We start with a nanobody that, as modelled, rests against a PPM-type phosphatase domain mainly through its CDR2 and CDR3 loops. Structures and outcomes here are all computed, so every verdict on binding is a prediction, never a measurement.

Here is the target: MDIGFRTDKGRMRSNNEDACYVMPRDRVFVIADGVGGSNSGEIASRTAVTGIIDYVDRHPVDALKTPGQIHQYFDTCVREINFRVLENSRRFEQNRGMATTVVIAFIRKNKMYVTNVGDSRAYVYRKGRLEQITEDHTYVNSLVKAGVITEKEAESHENKNMITRAVGAEPKIESDFFIAPVMKDDIILLCTDGLYGEVKKNDIVSKLSEGKTMGDTCYDLIEMANMNGGNDNITIICLKITEDDLDE

And here is the starting nanobody: QVQLVESGGGLVQAGDSLRLSCAASGRTFSDYFYAWFRQAPGKEREFVAAISGPGGITYYADSVRGRFTISKDNAKNTVNLRMNSLKSEDTAIYYCAAMRPNEGKLISSPVYYDYWGQGTQVTVSS

Predicted starting complex, target first:
Amino acid sequence: MDIGFRTDKGRMRSNNEDACYVMPRDRVFVIADGVGGSNSGEIASRTAVTGIIDYVDRHPVDALKTPGQIHQYFDTCVREINFRVLENSRRFEQNRGMATTVVIAFIRKNKMYVTNVGDSRAYVYRKGRLEQITEDHTYVNSLVKAGVITEKEAESHENKNMITRAVGAEPKIESDFFIAPVMKDDIILLCTDGLYGEVKKNDIVSKLSEGKTMGDTCYDLIEMANMNGGNDNITIICLKITEDDLDE
Amino acid sequence: QVQLVESGGGLVQAGDSLRLSCAASGRTFSDYFYAWFRQAPGKEREFVAAISGPGGITYYADSVRGRFTISKDNAKNTVNLRMNSLKSEDTAIYYCAAMRPNEGKLISSPVYYDYWGQGTQVTVSS
């Protein structure tokens, strides 16, 4: 597996409230986009990511046998980190109202298992096409599903950045769970809205098609997002699947 | 600017229903997102329900989904919370709040709500 990951503050923000972590041995990959006043979004995203790392360390993924066990495992993981972020938000006044998005990708054999809360995204790039696996927990996506606006109208909507679900926001959390097939030469893209809000889908596809290392690909995508404005924090994980990865 | 005044709180028995109303003043009622939050004694303020300005899309905390209904009346500039099947855990001060369009990041987070009422007490007895 060729693994690239990068986070960048962007041009307009004073700090970076995104977080990411790669666990190559466990084949677990995490991205988070923190929200909140002051520096509390940074605390929220880091608390979630460190909580996931700790959870995976305490509960080795090798014990998981079925898709149902994998679903339960990550659902429990999300509930635990939700409690940690919420508890931290209640201990310190400056952390009040902090929350974070989370995407967790887990690769076992020829399948990817994705757990999602919020509007960070997982995509699969295959044979020139980029398909979004996750569904955004946003106000505008609710409007699209209700038939009030089109997907195109959602892209320019004045409330396009309003999320409706986040880790640490409420005592009970409901995550989404997806299963997608993976094949040799697939590129898995995990990203925050600092990428897909600044870089058009066709331009992302173009960069993924250049055949560079995943490290160089992440650099190029962040550079493009910054050239297009850099209005938000930008965080990316790129995974290129090799033949040997499909046997694990 | 918007001013918010809650009404309709009181003492009820478990299983009863109650209707809260939030009167909103100001010229931009239809554009704002409105929410109800609640705070039980010794606990943090928690999200209950929200309703968007245009489109009337509603959101509910898991603890109240299926029991509570948020609505708004644009003619009277009111936001209402109908609370059915009340439990002792619903005992709290209930606050009406408003968020400006295009400034919020998370609909259930109180930090993005700029305008708050003074609250109304709801007490659910066994």
């Amino acid at each position: 597996m060729d693994i690239g990951f990068r986070t960048d503050k962007g041009r307009m923000r004073s700090n970076n409230e995104d977080a990411c972590y790669v666990m190559p041995r466990d084949r677990v990959f995490v991205i988070a986009d923190g929200v909140g006043g002051s520096n509390s979004g940074e605390i929220a995203s880091r608390t979630a990511v460190t909580g996931i790392i700790d959870y995976v360390d305490r509960h080795p993924v090798d014990a998981l046998k079925t898709p149902g066990q994998i679903h339960q495992y990550f659902d429990t993981c999300v509930r635990e980190i939700n409690f940690r972020v919420l508890e931290n938000s209640r201990r310190f006044e400056q952390n009040r109202g902090m929350a974070t998005t989370v995407v967790i990708a887990f690769i076992r054999k020829n399948k990817m298992y994705v757990t999602n809360v919020g509007d960070s995204r997982a995509y699969v790039y295959r044979k020139g096409r980029l398909e979004q696996i996750t569904e955004d927990h946003t106000y505008v996506n609710s409007l699209v599903k209700a038939g009030v606006i089109t997907e195109k109208e959602a892209e320019s909507h004045e409330n396009k950045n309003m999320i409706t679900r986040a880790v640490g926001a409420e005592p009970k959390i409901e995550s989404d769970f997806f299963i997608a097939p993976v094949m040799k030469d697939d590129i898995i893209l995990l990203c925050t809205d600092g990428l897909y809000g600044e870089v058009k889908k066709n331009d992302i596809v173009s960069k993924l098609s250049e055949g560079k290392t995943m490290g160089d690909t992440c650099y190029d995508l962040i550079e493009m997002a910054n050239m297009n404005g850099g209005n938000d924090n930008i965080t990316i994980i790129c995974l290129k699947i090799t033949e040997d990865d499909l046997d694990e | 600017q918007v001013q918010l005044v809650e009404s309709g709180g009181g003492l009820v028995q478990a299983g009863d229903s109650l209707r809260l109303s939030c009167a909103a003043s100001g010229r931009t009622f239809s554009d704002y997102f409105y929410a109800w939050f609640r705070q039980a004694p010794g606990k943090e303020r928690e999200f209950v329900a929200a309703i968007s300005g245009p489109g009337g899309i509603t959101y509910y905390a898991d603890s109240v989904r299926g029991r509570f209904t948020i609505s708004k009346d644009n003619a009277k500039n009111t936001v209402n919370l109908r609370m059915n099947s009340l439990k002792s855990e619903d005992t709290a001060i209930y606050y009406c709040a408003a968020m400006r369009p295009n400034e919020g990041k998370l609909i259930s987070s109180p930090v993005y709500y700029d305008y708050w009422g003074q609250g109304t007490q709801v007490t659910v007895s066994s």

Numbering runs sequentially along each chain. The binder's CDR3 pairs backbone to backbone with target Ile163, through Lys105 and Ile107. Its CDR2 meets the target helix bearing Tyr139 and Leu143, while Phe33 in CDR1 lies against target Tyr139, Asn159 and Met162. At the edges, framework Glu44 touches target Arg90, and Asp62 forms a salt bridge with target Lys172.

We compare each variant with the incumbent, the best design so far.

## Variant 1: L106Q

With L106Q, we get a large predicted regression from the incumbent. Leu106, in the binder's CDR3, nestles against target Ile163 and Ala166; with glutamine, no reliable pose emerges. That greasy patch probably offers a polar amide little in return for shedding its water.

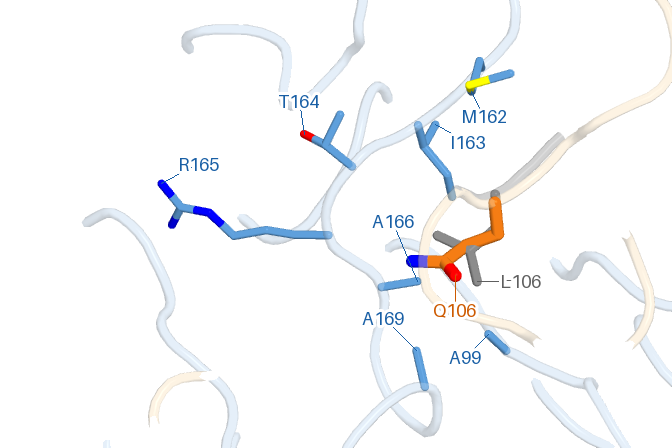
L106Q near target Ile163 and Ala166, with the old side chain gray, the new one orange and the target blue. These views use one predicted model apiece and draw its polar contacts as dashes; only those that persist from model to model count as bonds in the text.

## Variant 2: G104N+Y112F

In short, G104N+Y112F is a major predicted setback. In CDR3, Gly104 only grazes target Met162, and Tyr112 brushes target Val35 and Gly36. The variant cannot be placed confidently. Crowding at 104 or the missing hydroxyl at 112 could be responsible.

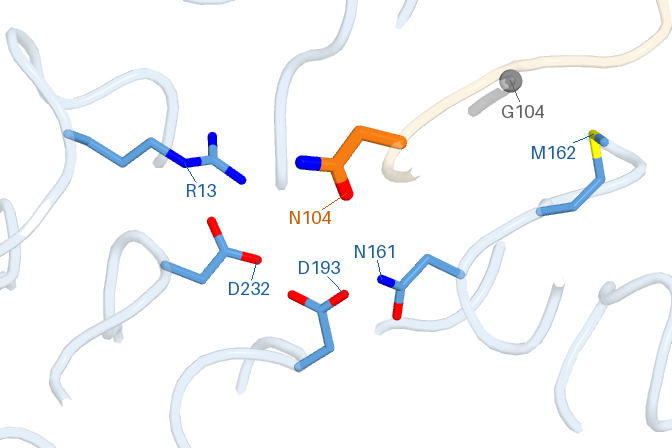
G104N, laid onto the earlier design's pose, near target Asn161, Met162 and Asp193.

## Variant 3: P54I

For P54I, the predicted change in binding is essentially none. This CDR2 position makes a backbone hydrogen bond to target Tyr139 with either residue, which may explain the tolerance. We keep proline.

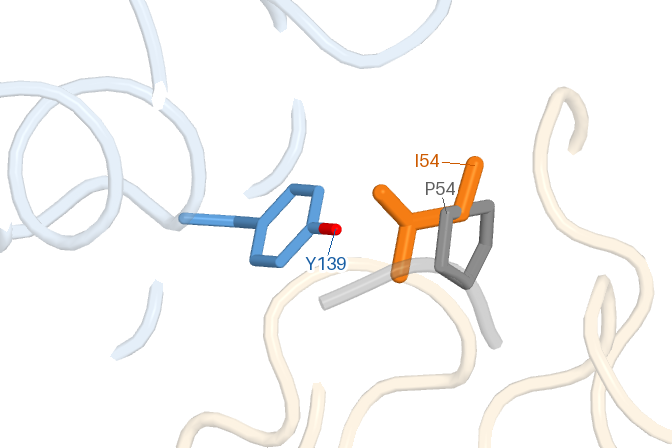
P54I beside target Tyr139.

## Variant 4: F33M+Y112Q

Against the target, F33M+Y112Q is predicted to perform worse than the incumbent. The binder gives up two aromatic rings: Phe33, against target Tyr139, Asn159 and Met162, and the lightly engaged Tyr112. No dependable pose results. Flexible methionine may fill the space less well than a flat ring, but we cannot separate the replacements.

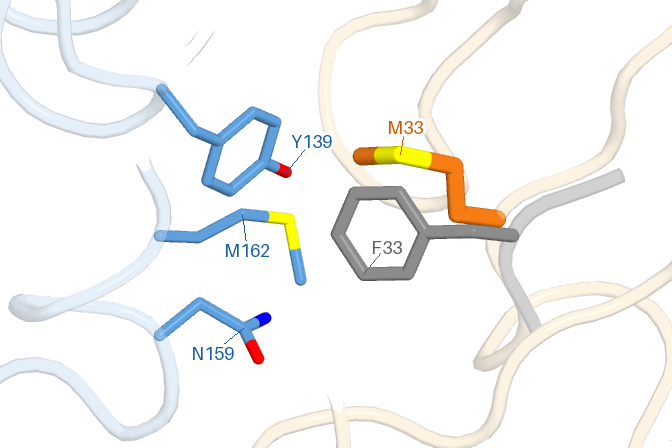
F33M among target Tyr139, Asn159 and Met162.

## Variant 5: S52P+D114N

S52P+D114N brings a predicted improvement and becomes the incumbent. In CDR2, proline leans on target Tyr139 as serine did, and neighbouring Pro54 loses its hydrogen bond. Position 114 in CDR3 has no steady contact before or after. The contacts don't explain the gain; a stiffer loop or one less negative charge might.

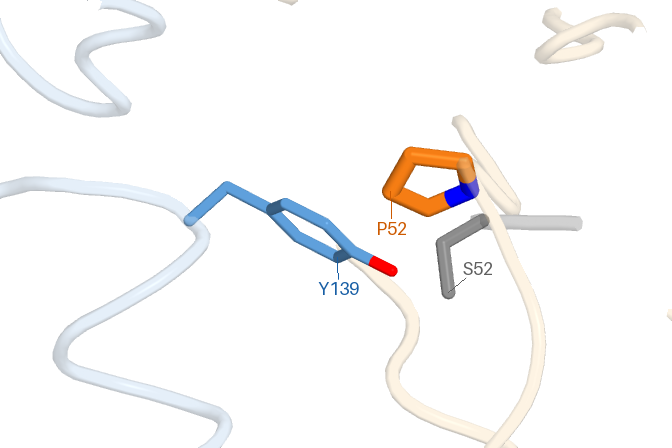
S52P beside target Tyr139.

## Variant 6: K105R

We can sum up K105R as a predicted improvement, and we carry it forward. The binder's Lys105 sat close to the like charge of target Arg13. Arginine keeps the contact with target Val35 and the backbone pairing with Ile163, and adds salt bridges to Asp33, Asp119 and Asp193, plus a hydrogen bond to the Asn161 backbone. Its broad guanidinium group can engage several oxygens at once, which likely suits this acidic cluster.

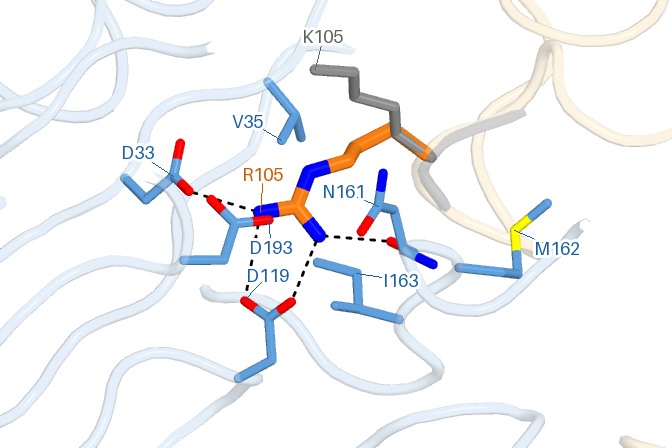
K105R with target Asp33, Asp119, Asn161 and Asp193.

## Variant 7: R105K+L106S

With R105K+L106S, predicted binding falls sharply. The binder loses both the arginine that bridged the target's aspartates and the leucine against Ile163 and Ala166, and no trustworthy pose remains. Either loss could matter, given what each position has shown alone.

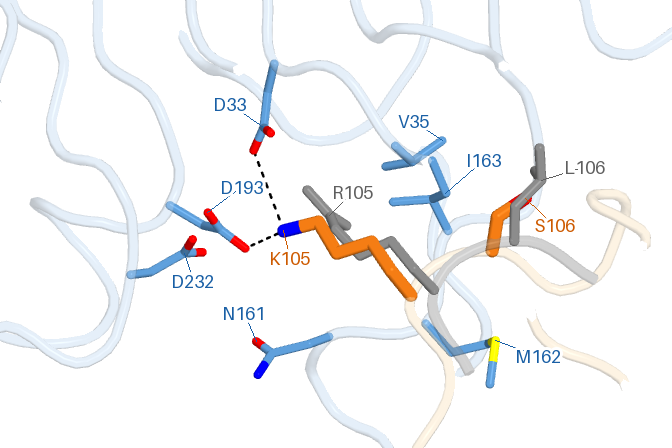
R105K+L106S near target Asp33, Ile163 and Asp193.

## Variant 8: N102H

The N102H variant is expected to perform on par with the incumbent. In CDR3, histidine retains the backbone hydrogen bond to target Asn159 but drops asparagine's contact with Glu158. That side-chain contact seems dispensable, though with nothing gained we keep asparagine.

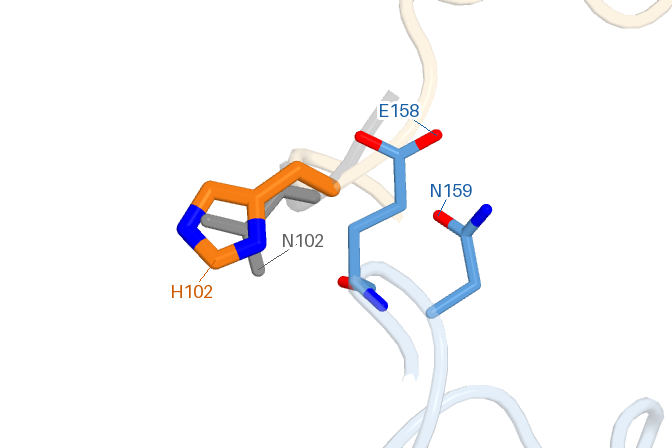
N102H beside target Glu158 and Asn159.

## Variant 9: P101L+R105K

P101L+R105K gives a steep predicted regression. In CDR3, Pro101 skimmed target Glu158 and Asn159, and leucine gains a backbone hydrogen bond to Asn159. But Lys105 loses the aspartate bridges and again sits near target Arg13. The binder's Phe33 also leaves Asn159, and its Tyr59 loses a hydrogen bond to target Ser142. Lysine is a likely contributor, though leucine may share the cost.

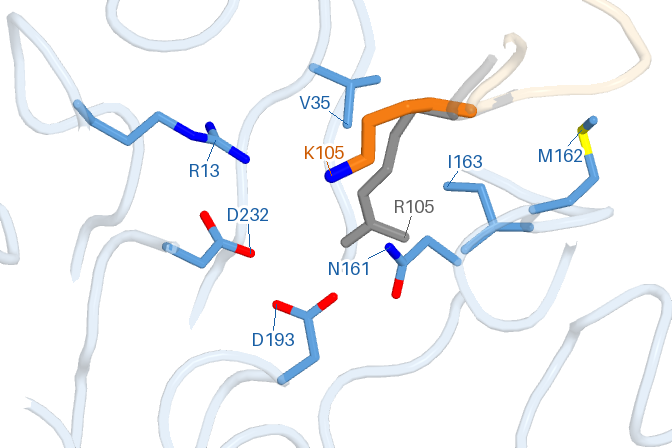
R105K near target Arg13, Asn161 and Asp193.

## Variant 10: Y59H+R105K

Overall, Y59H+R105K is a predicted setback. In CDR2, Tyr59 touched target Tyr139 and Thr164 and hydrogen-bonded to Ser142; the shorter histidine keeps only Thr164. Lys105 again forfeits the salt bridges. With contacts lost in both loops, we cannot assign histidine's share.

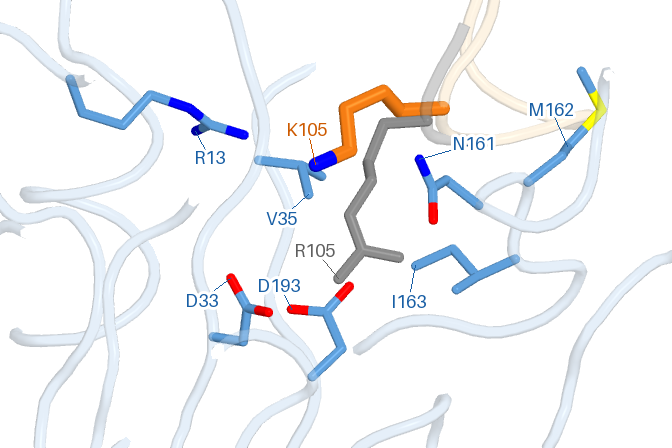
R105K near target Arg13, Asp33 and Asp193.

## Variant 11: G104H

For G104H, the computed change in binding is a large decrease. Where glycine scarcely met target Met162, histidine presses on Asn161 and hydrogen-bonds to Asp193. Other CDR3 contacts appear too, but the binder's Arg105 loses Asp33, Asp119 and Val35. A side chain at 104 seems to displace its more valuable neighbour, which could also fit the earlier asparagine variant.

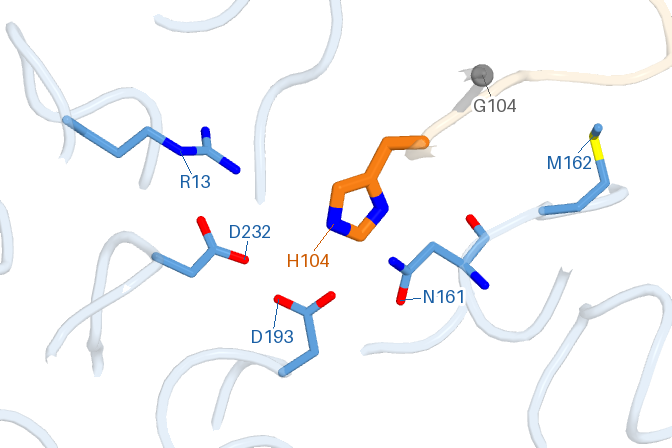
G104H near target Asn161, Met162 and Asp193.

## Variant 12: I57R+L106F

I57R+L106F is predicted to fare worse than the incumbent. The binder's Phe106 reaches beyond target Ile163 and Ala166 to Val35, Ala99, Thr164, Arg165 and Ala169. In CDR2, however, Ile57 sat against target Ser142 and Leu143, which arginine hardly reaches. The ring may crowd its site, or the lost hydrophobic contact may dominate. Touching more residues does not guarantee a better prediction.

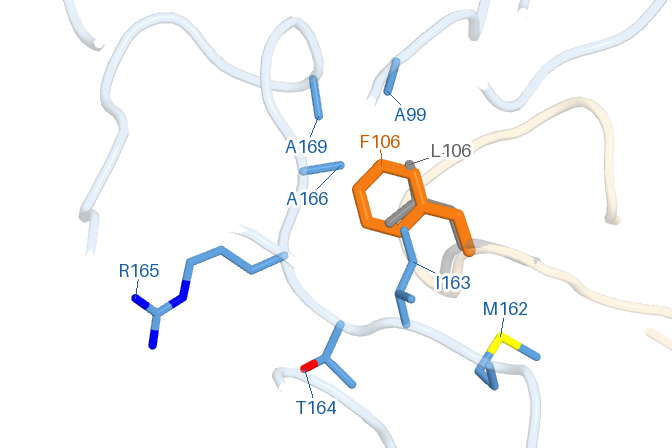
L106F among target Ala99, Ile163, Ala166 and Ala169.

## Variant 13: P101A

P101A leaves predicted binding about level with the incumbent. Alanine, like proline, only skims target Glu158 and Asn159, while the binder's Leu106 picks up target Val35. The proline ring appears unnecessary here, but the incumbent stays.

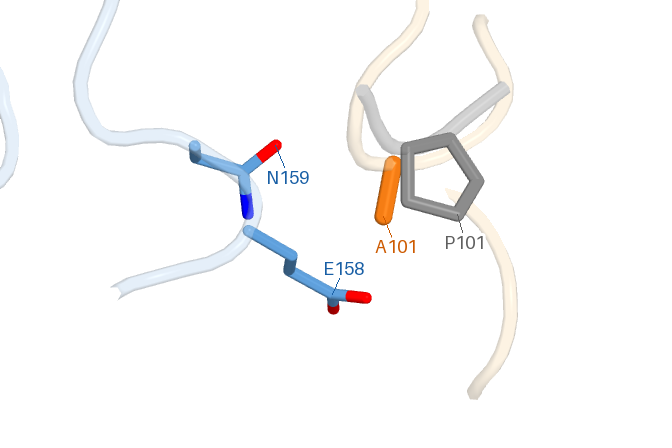
P101A beside target Glu158 and Asn159.

## Variant 14: G53P+P54I

The verdict on G53P+P54I is a predicted improvement, and we adopt both replacements. Position 53 still just brushes target Tyr139. Ile54, replacing a proline now making little contact, restores the backbone hydrogen bond to Tyr139 and reaches Leu143, although the binder's Tyr59 loses its bond to target Ser142. P54I alone was neutral in the starting design, so the prolines at 52 and 53 may shape CDR2 to present isoleucine to the helix.

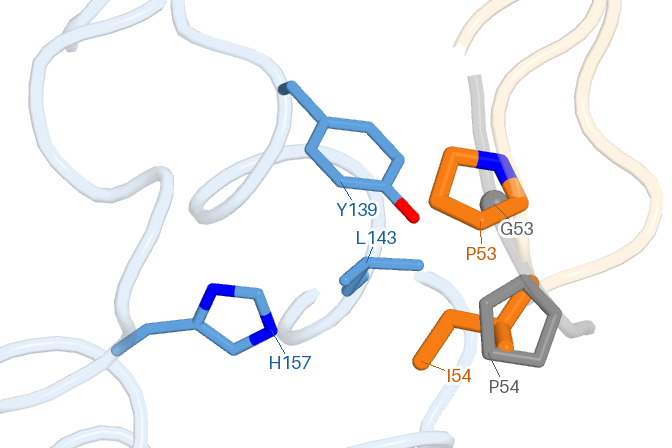
G53P+P54I near target Tyr139, Leu143 and His157.

## Variant 15: P53L+S109A

With P53L+S109A, predicted binding drops substantially. Leu53 loses proline's light contact with target Tyr139. In CDR3, alanine cannot make Ser109's hydrogen bond to the backbone of target Gly97. A looser CDR2, the missing hydroxyl, or both could account for it.

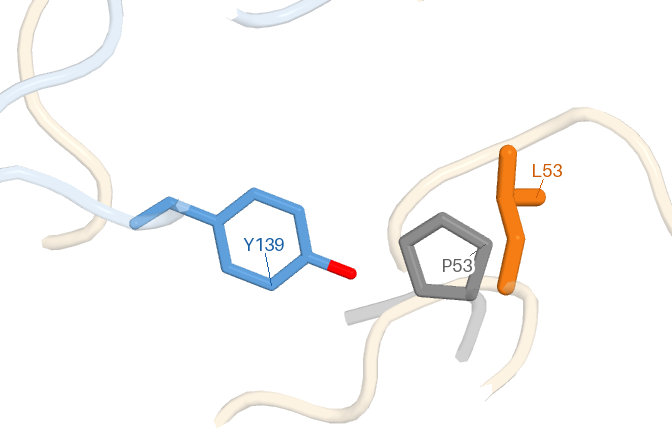
P53L beside target Tyr139.

## What this target wants

Our best design is variant 14, carrying S52P+G53P+P54I+K105R+D114N. It has a confidently modelled interface and is predicted to bind far better than the start.

Its sequence is: QVQLVESGGGLVQAGDSLRLSCAASGRTFSDYFYAWFRQAPGKEREFVAAIPPIGGITYYADSVRGRFTISKDNAKNTVNLRMNSLKSEDTAIYYCAAMRPNEGRLISSPVYYNYWGQGTQVTVSS

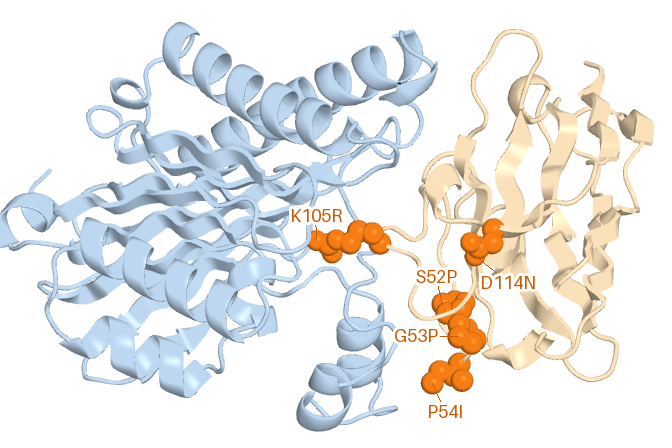
The final complex, with the target pale blue, the binder pale orange and side chains that differ from the start as orange spheres.

The predictions favor a CDR3 with arginine at 105 to engage target Asp33, Asp119 and Asp193, glycine at 104 to leave it room, and hydrophobic leucine at 106 against target Val35, Ile163 and Ala166. Binder residues 105 and 107 hold the backbone pairing with Ile163. Positions 101 and 102 are more forgiving, accepting alanine and histidine respectively.

Against the target's Tyr139 and Leu143 helix, they favor a nonpolar, probably stiff CDR2, with prolines at 52 and 53 and isoleucines at 54 and 57. The binder's Phe33, Tyr59, Ser109 and Tyr112 also seem worth keeping, although the evidence for all these comes from paired replacements.

Above all, the predictions argue against lysine at 105, bulk at 104 and polar side chains at 106.